# Minibinder design against a Streptomyces anti-sigma factor antagonist

A cysteine at the start of a helix marked the site on the target, an anti-sigma factor antagonist from Streptomyces. The surrounding surface mixed leucines and valines with small polar residues and several charges. All structures and binding effects described here came from computation rather than measurement.

Target sequence: MYDVTMQVELTATGPDSCRMTMAGELDVVTAPGVRQALRAAVAEYQHIVVDLGKVHFCDCTGVSALLAGARAARAHDVDLCLRAVPCSLARVLRLSGSGGAFTIEPEQTVRRPASDPGGERRGPGDGTDQGP

Starting binder, 77 residues: SEERRNNLLRSVARKLRLSKRHTAEDPDMSPARKRAMVRFFNQLEDPEEARIVLNAFLIMHWQRAGTFSEERWRAFQ

Each variant made one change to the reference, meaning the best design up to that point.

Variant 1. R74->D reversed a charge in binder helix 4, where the arginine had no lasting contact with the target. Following this change, predicted binding was essentially unaltered. The aspartate made no lasting contact either, which probably explained the tolerance. The starting design remained the reference.

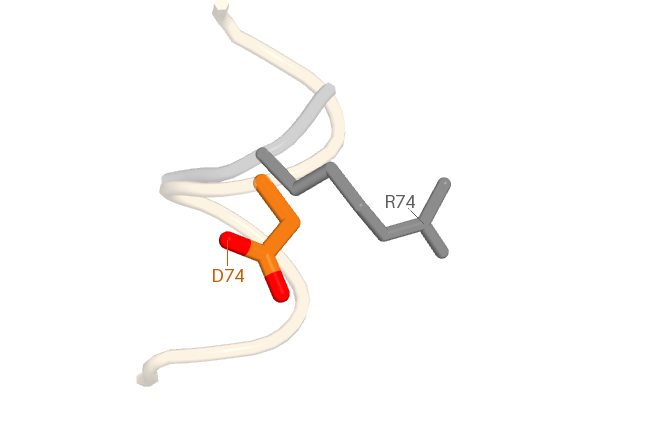
R74->D, with the old side chain in gray and the new one in orange; target residues, blue in the close-ups, were too distant to draw here. These views use one predicted model apiece and draw its polar contacts as dashes; the text counts only contacts that most of the models share.

Variant 2. D46->L replaced a binder loop residue that formed a salt bridge with target R71. With the reference as the baseline, the change lowered predicted affinity. The leucine found no stable partner, and the binder adopted a different pose. The charge pair may have helped to orient the binder, and D46 was kept.

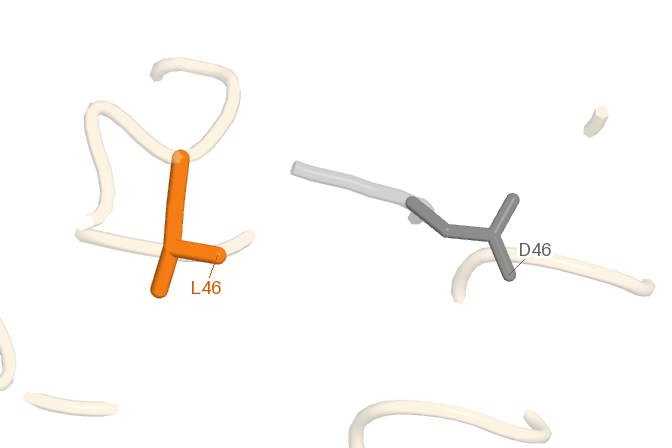
D46->L, with the old binder laid onto the new pose and no target residue near enough to draw.

Variant 3. I59->K changed a residue of binder helix 3 that lay against target V92, L95 and S96. For this variant, predicted binding was far lower, and I59 stayed. No reliable pose emerged, so the lysine's contacts could not be assigned. A likely cause was the cost of pressing a charge into a largely nonpolar patch.

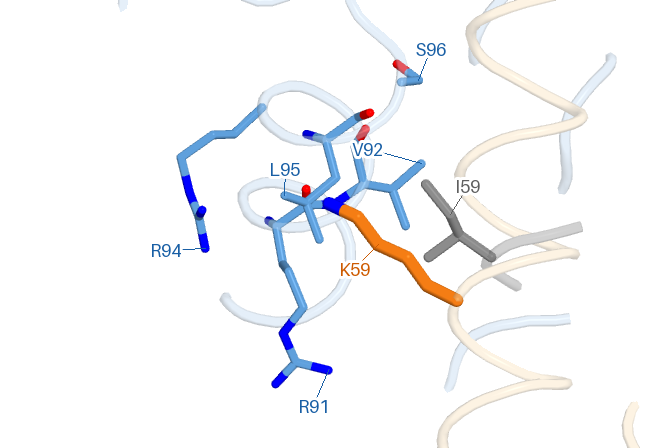
I59->K, laid onto the earlier pose beside target R91, V92, R94, L95 and S96.

Variant 4. M60->Q replaced a methionine in binder helix 3 that rested on target C58, D59 and V92. In silico, the change raised affinity, and this variant became the reference. The glutamine still touched V92 and added a hydrogen bond to the backbone of C58. An amide of similar length to methionine plausibly suited the polar backbone of this target loop. Other contacts shifted too, with binder E70 forming a salt bridge to target R91 as binder Q63 lost its hydrogen bond to that residue.

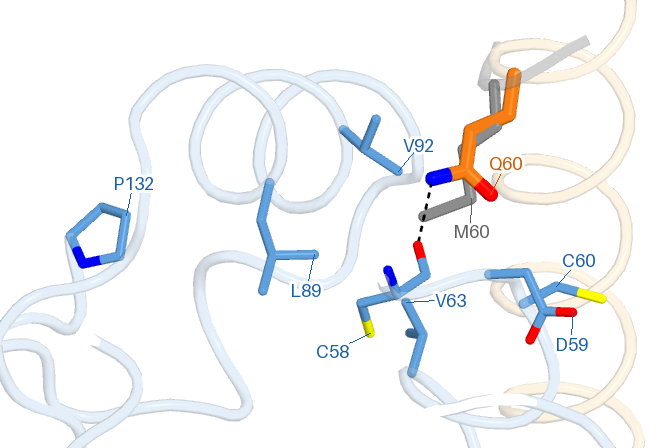
M60->Q among target residues including C58, D59, C60 and V92.

Variant 5. R33->K altered the residue in binder helix 2 that formed a salt bridge with target D27. The change was annotated as roughly affinity-neutral in the prediction and was not adopted. The lysine preserved the bridge and also touched target V29, suggesting that either positive side chain could serve.

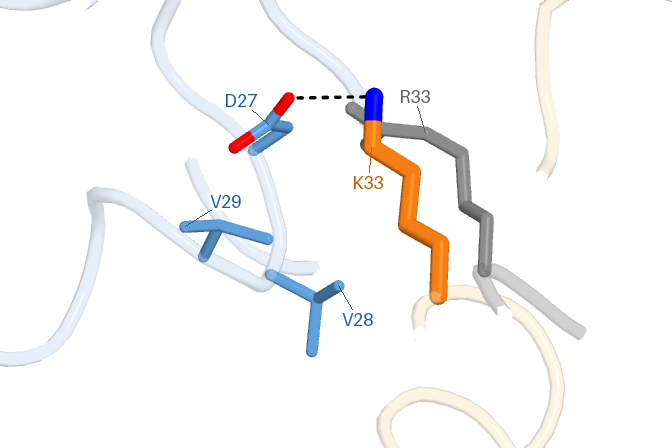
R33->K near target D27, V28 and V29, with the old binder laid onto the new pose.

Variant 6. Q63->R changed a residue of binder helix 3 that by now only grazed target R91 and V92. Following this change, predicted binding was greatly enhanced, and the design carrying Q60 and R63 became the reference. The arginine's own contacts did not explain the gain, since it sat near the like charge of target R91. Elsewhere, binder F40 reached target C60 and binder E49 reached target L67, while binder I52 left target S96. The interface as a whole may have settled more favorably.

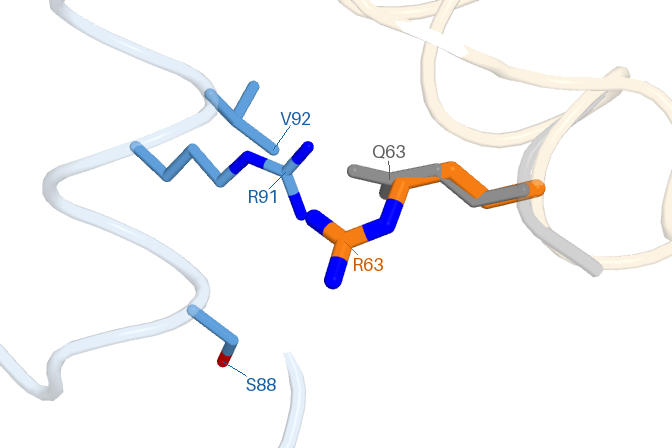
Q63->R beside target S88, R91 and V92.

Variant 7. F40->M removed a ring in binder helix 2 that covered target C60, T61 and S64. Against the reference, the change sharply lowered predicted affinity, and F40 was retained. The methionine touched T61 and S64 but missed C60, which binder M37 picked up. A flexible chain was probably a poor substitute for the broad, rigid ring.

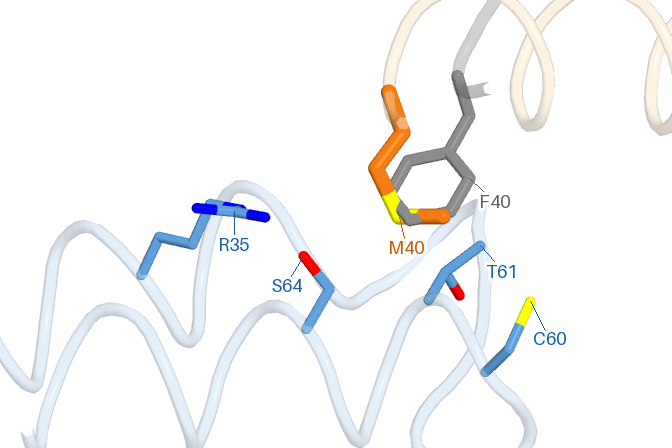
F40->M with target R35, C60, T61 and S64.

Variant 8. I52->H replaced a residue of binder helix 3 that nestled against target L67, G97 and S98. For this variant, modelled binding was much lower, so I52 stayed. The histidine kept G97 and S98 and made a hydrogen bond to the G97 backbone, but it lost L67, and binder F40 came off target C60. The new bond apparently could not repay the lost nonpolar packing.

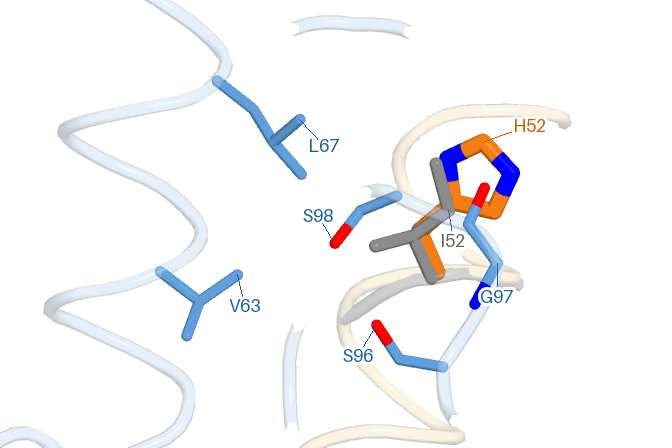
I52->H with target V63, L67, S96, G97 and S98.

Variant 9. N55->Y changed an asparagine in binder helix 3 that touched target S96 and hydrogen-bonded to its backbone. In silico, the change cut affinity steeply, and it was dropped. The tyrosine still touched S96, without the hydrogen bond. Binder F40 and E49 lost their packing against target C60 and L67, respectively, suggesting that the bulky ring disturbed the wider fit.

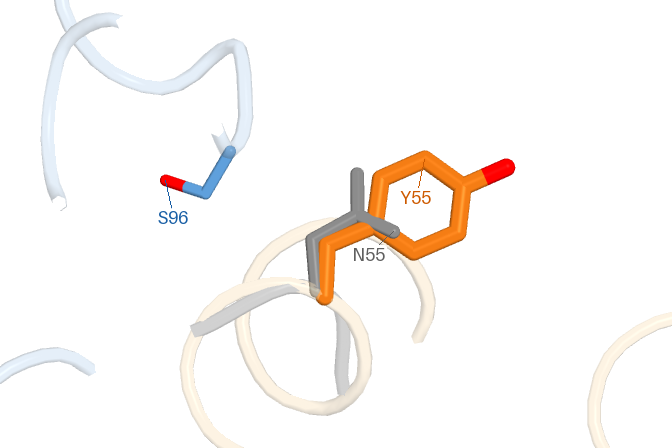
N55->Y next to target S96.

Variant 10. Q60->M restored the original residue in binder helix 3, removing the glutamine that bonded to the target C58 backbone and touched V92. The prediction marked this change as strongly affinity-reducing, and Q60 was kept. The methionine again lay on target C58, D59 and V92 with no hydrogen bond, and binder F40 lost target C60. Together with variant 4, this supported a preference for the amide whether or not binder R63 was present.

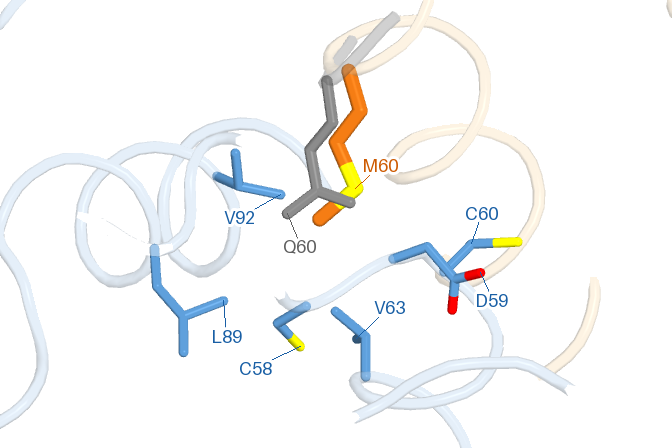
Q60->M near target C58, D59, C60 and V92, with the old binder laid onto the new pose.

Variant 11. F57->Y added a hydroxyl to a ring in binder helix 3 that leaned on target C60. Following this change, computed binding was about the same, and the reference stood. The tyrosine made the same contact, so the shared ring seemed sufficient.

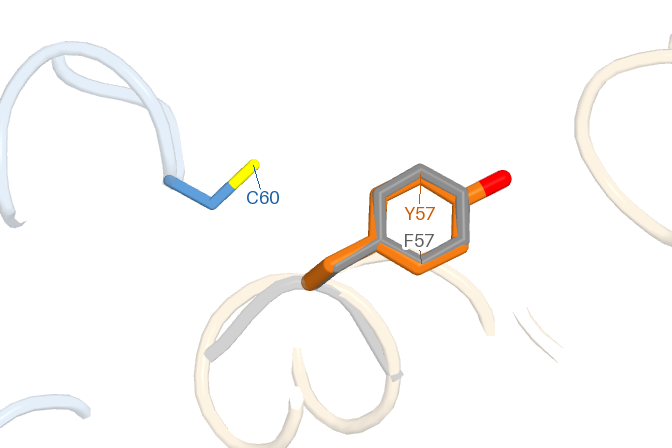
F57->Y beside target C60, with the old binder laid onto the new pose.

Variant 12. E70->Y replaced a glutamate in binder helix 4 that formed salt bridges with target R91 and R94 and touched L95. Relative to the reference, the change kept predicted affinity near baseline and was not carried forward. The tyrosine retained only L95, and binder W73 stopped packing against that leucine. The bridges may have been worth little, as is common for charge pairs exposed to water, or the ring may have offset their loss.

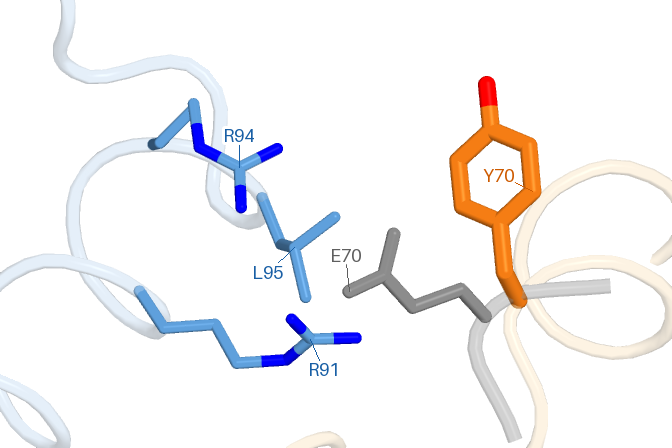
E70->Y with target R91, R94 and L95.

Variant 13. F68->E changed a binder loop residue whose ring rested on target L95. For this variant, expected binding was far lower, and F68 stayed. The glutamate held no lasting contact, while binder E70 lost its bridge to target R94 and binder F40 lost target C60. Despite the arginines nearby, this position seemed to need a nonpolar group to cover the leucine.

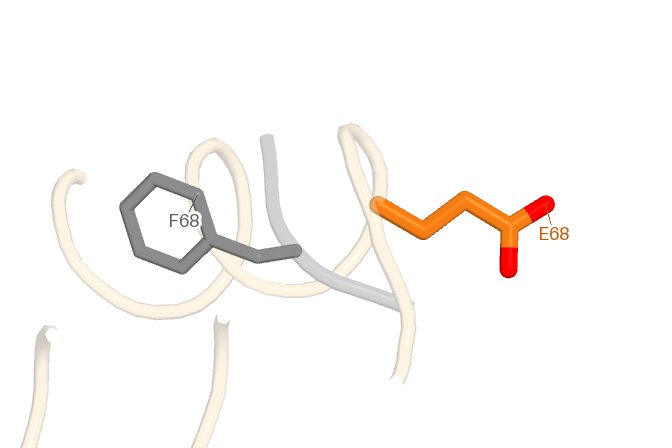
F68->E, with the old binder laid onto the new pose and no target residue within drawing distance.

Variant 14. R33->N put a shorter, neutral residue in place of the binder helix 2 arginine paired with target D27. In silico, affinity fell markedly, so R33 was kept. The asparagine had no stable partner, and binder A36, M37 and F40 lost target V28, T61 and C60, respectively. Since lysine had been tolerated, a long, positive side chain probably anchored this helix.

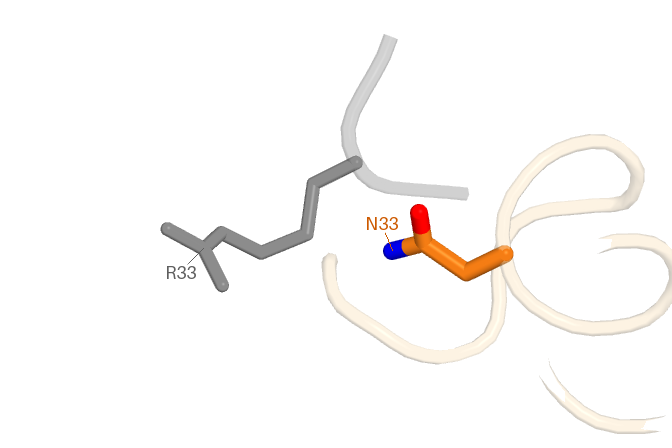
R33->N, with the old binder laid onto the new pose and no target residue close enough to show.

Variant 15. N55->D placed a charge where the asparagine of binder helix 3 touched target S96 and bonded to its backbone. The change was annotated as approximately neutral for predicted affinity, and the reference was unchanged. The aspartate touched S96 without the hydrogen bond, but binder R51 now bonded to that backbone, among other contact shifts. Both aspartate and tyrosine had lost the bond, so their different outcomes may have reflected size, compensation by R51, or both.

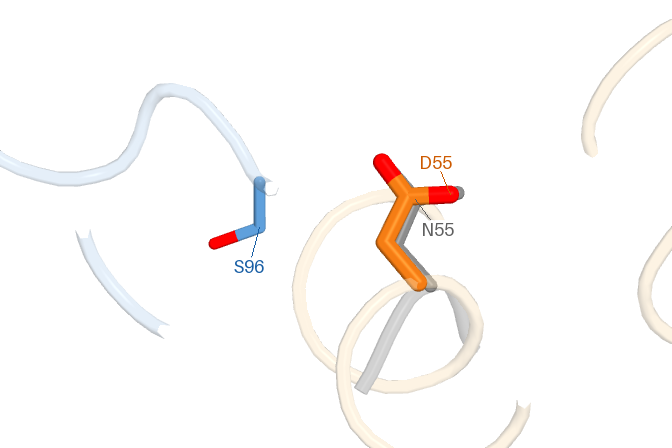
N55->D next to target S96.

Variant 16. V53->I enlarged a residue of binder helix 3 that sat against target C60 and S64. Following this change, modelled binding was effectively unaltered, and V53 stayed. The isoleucine kept both contacts and also reached target L67. There appeared to be room for the extra carbon, but little reward.

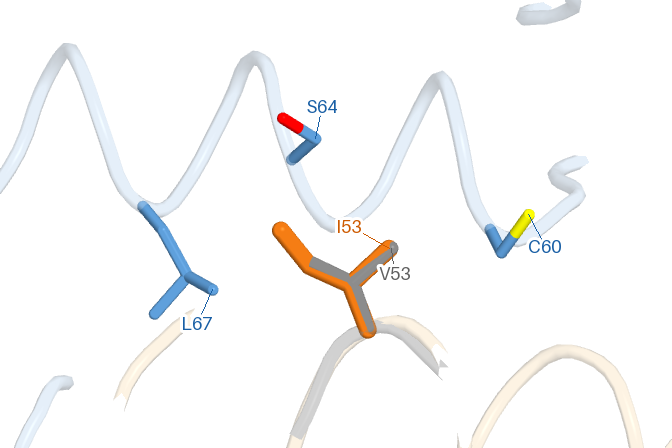
V53->I with target C60, S64 and L67, with the old binder laid onto the new pose.

The best design overall was variant 6, which carried M60->Q and Q63->R and was predicted to bind far better than the starting binder.

Final sequence: SEERRNNLLRSVARKLRLSKRHTAEDPDMSPARKRAMVRFFNQLEDPEEARIVLNAFLIQHWRRAGTFSEERWRAFQ

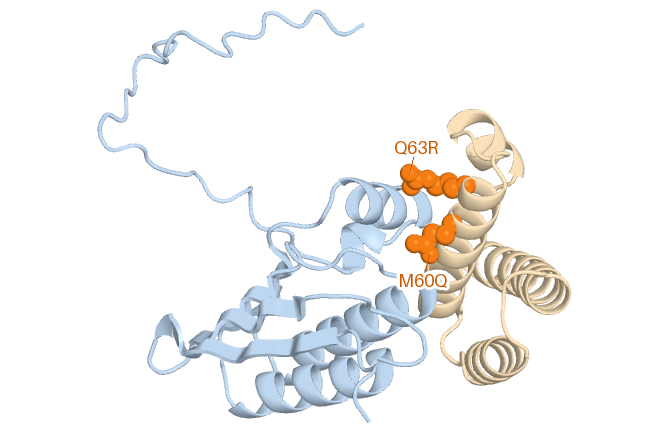
The final complex, with the target in pale blue, the binder in pale orange and the side chains from M60->Q and Q63->R as orange spheres.

The predictions favored a nonpolar core on the binder: an aromatic F40 over target C60, T61 and S64, an aliphatic I52 against target L67, and I59 and F68 around target L95. Every large predicted loss after variant 6 coincided with F40's position losing target C60, although that pattern did not establish cause. Around the core, they favored arginine or lysine at binder position 33 for target D27, glutamine at 60 for the target C58 backbone, and a small polar residue at 55 beside target S96. Arginine at binder position 63 was strongly preferred for unclear reasons. Aspartate was preferred to leucine at binder position 46, though in the final design binder E49 supplied the bridge to target R71.

Binder positions 53, 57, 70 and 74 accepted the substitutions tried without a clear predicted gain. The changes to avoid in the binder, by these predictions, were a charge at 59 or 68, histidine at 52, a bulky ring at 55, methionine at 40 or 60, and loss of the positive charge at 33.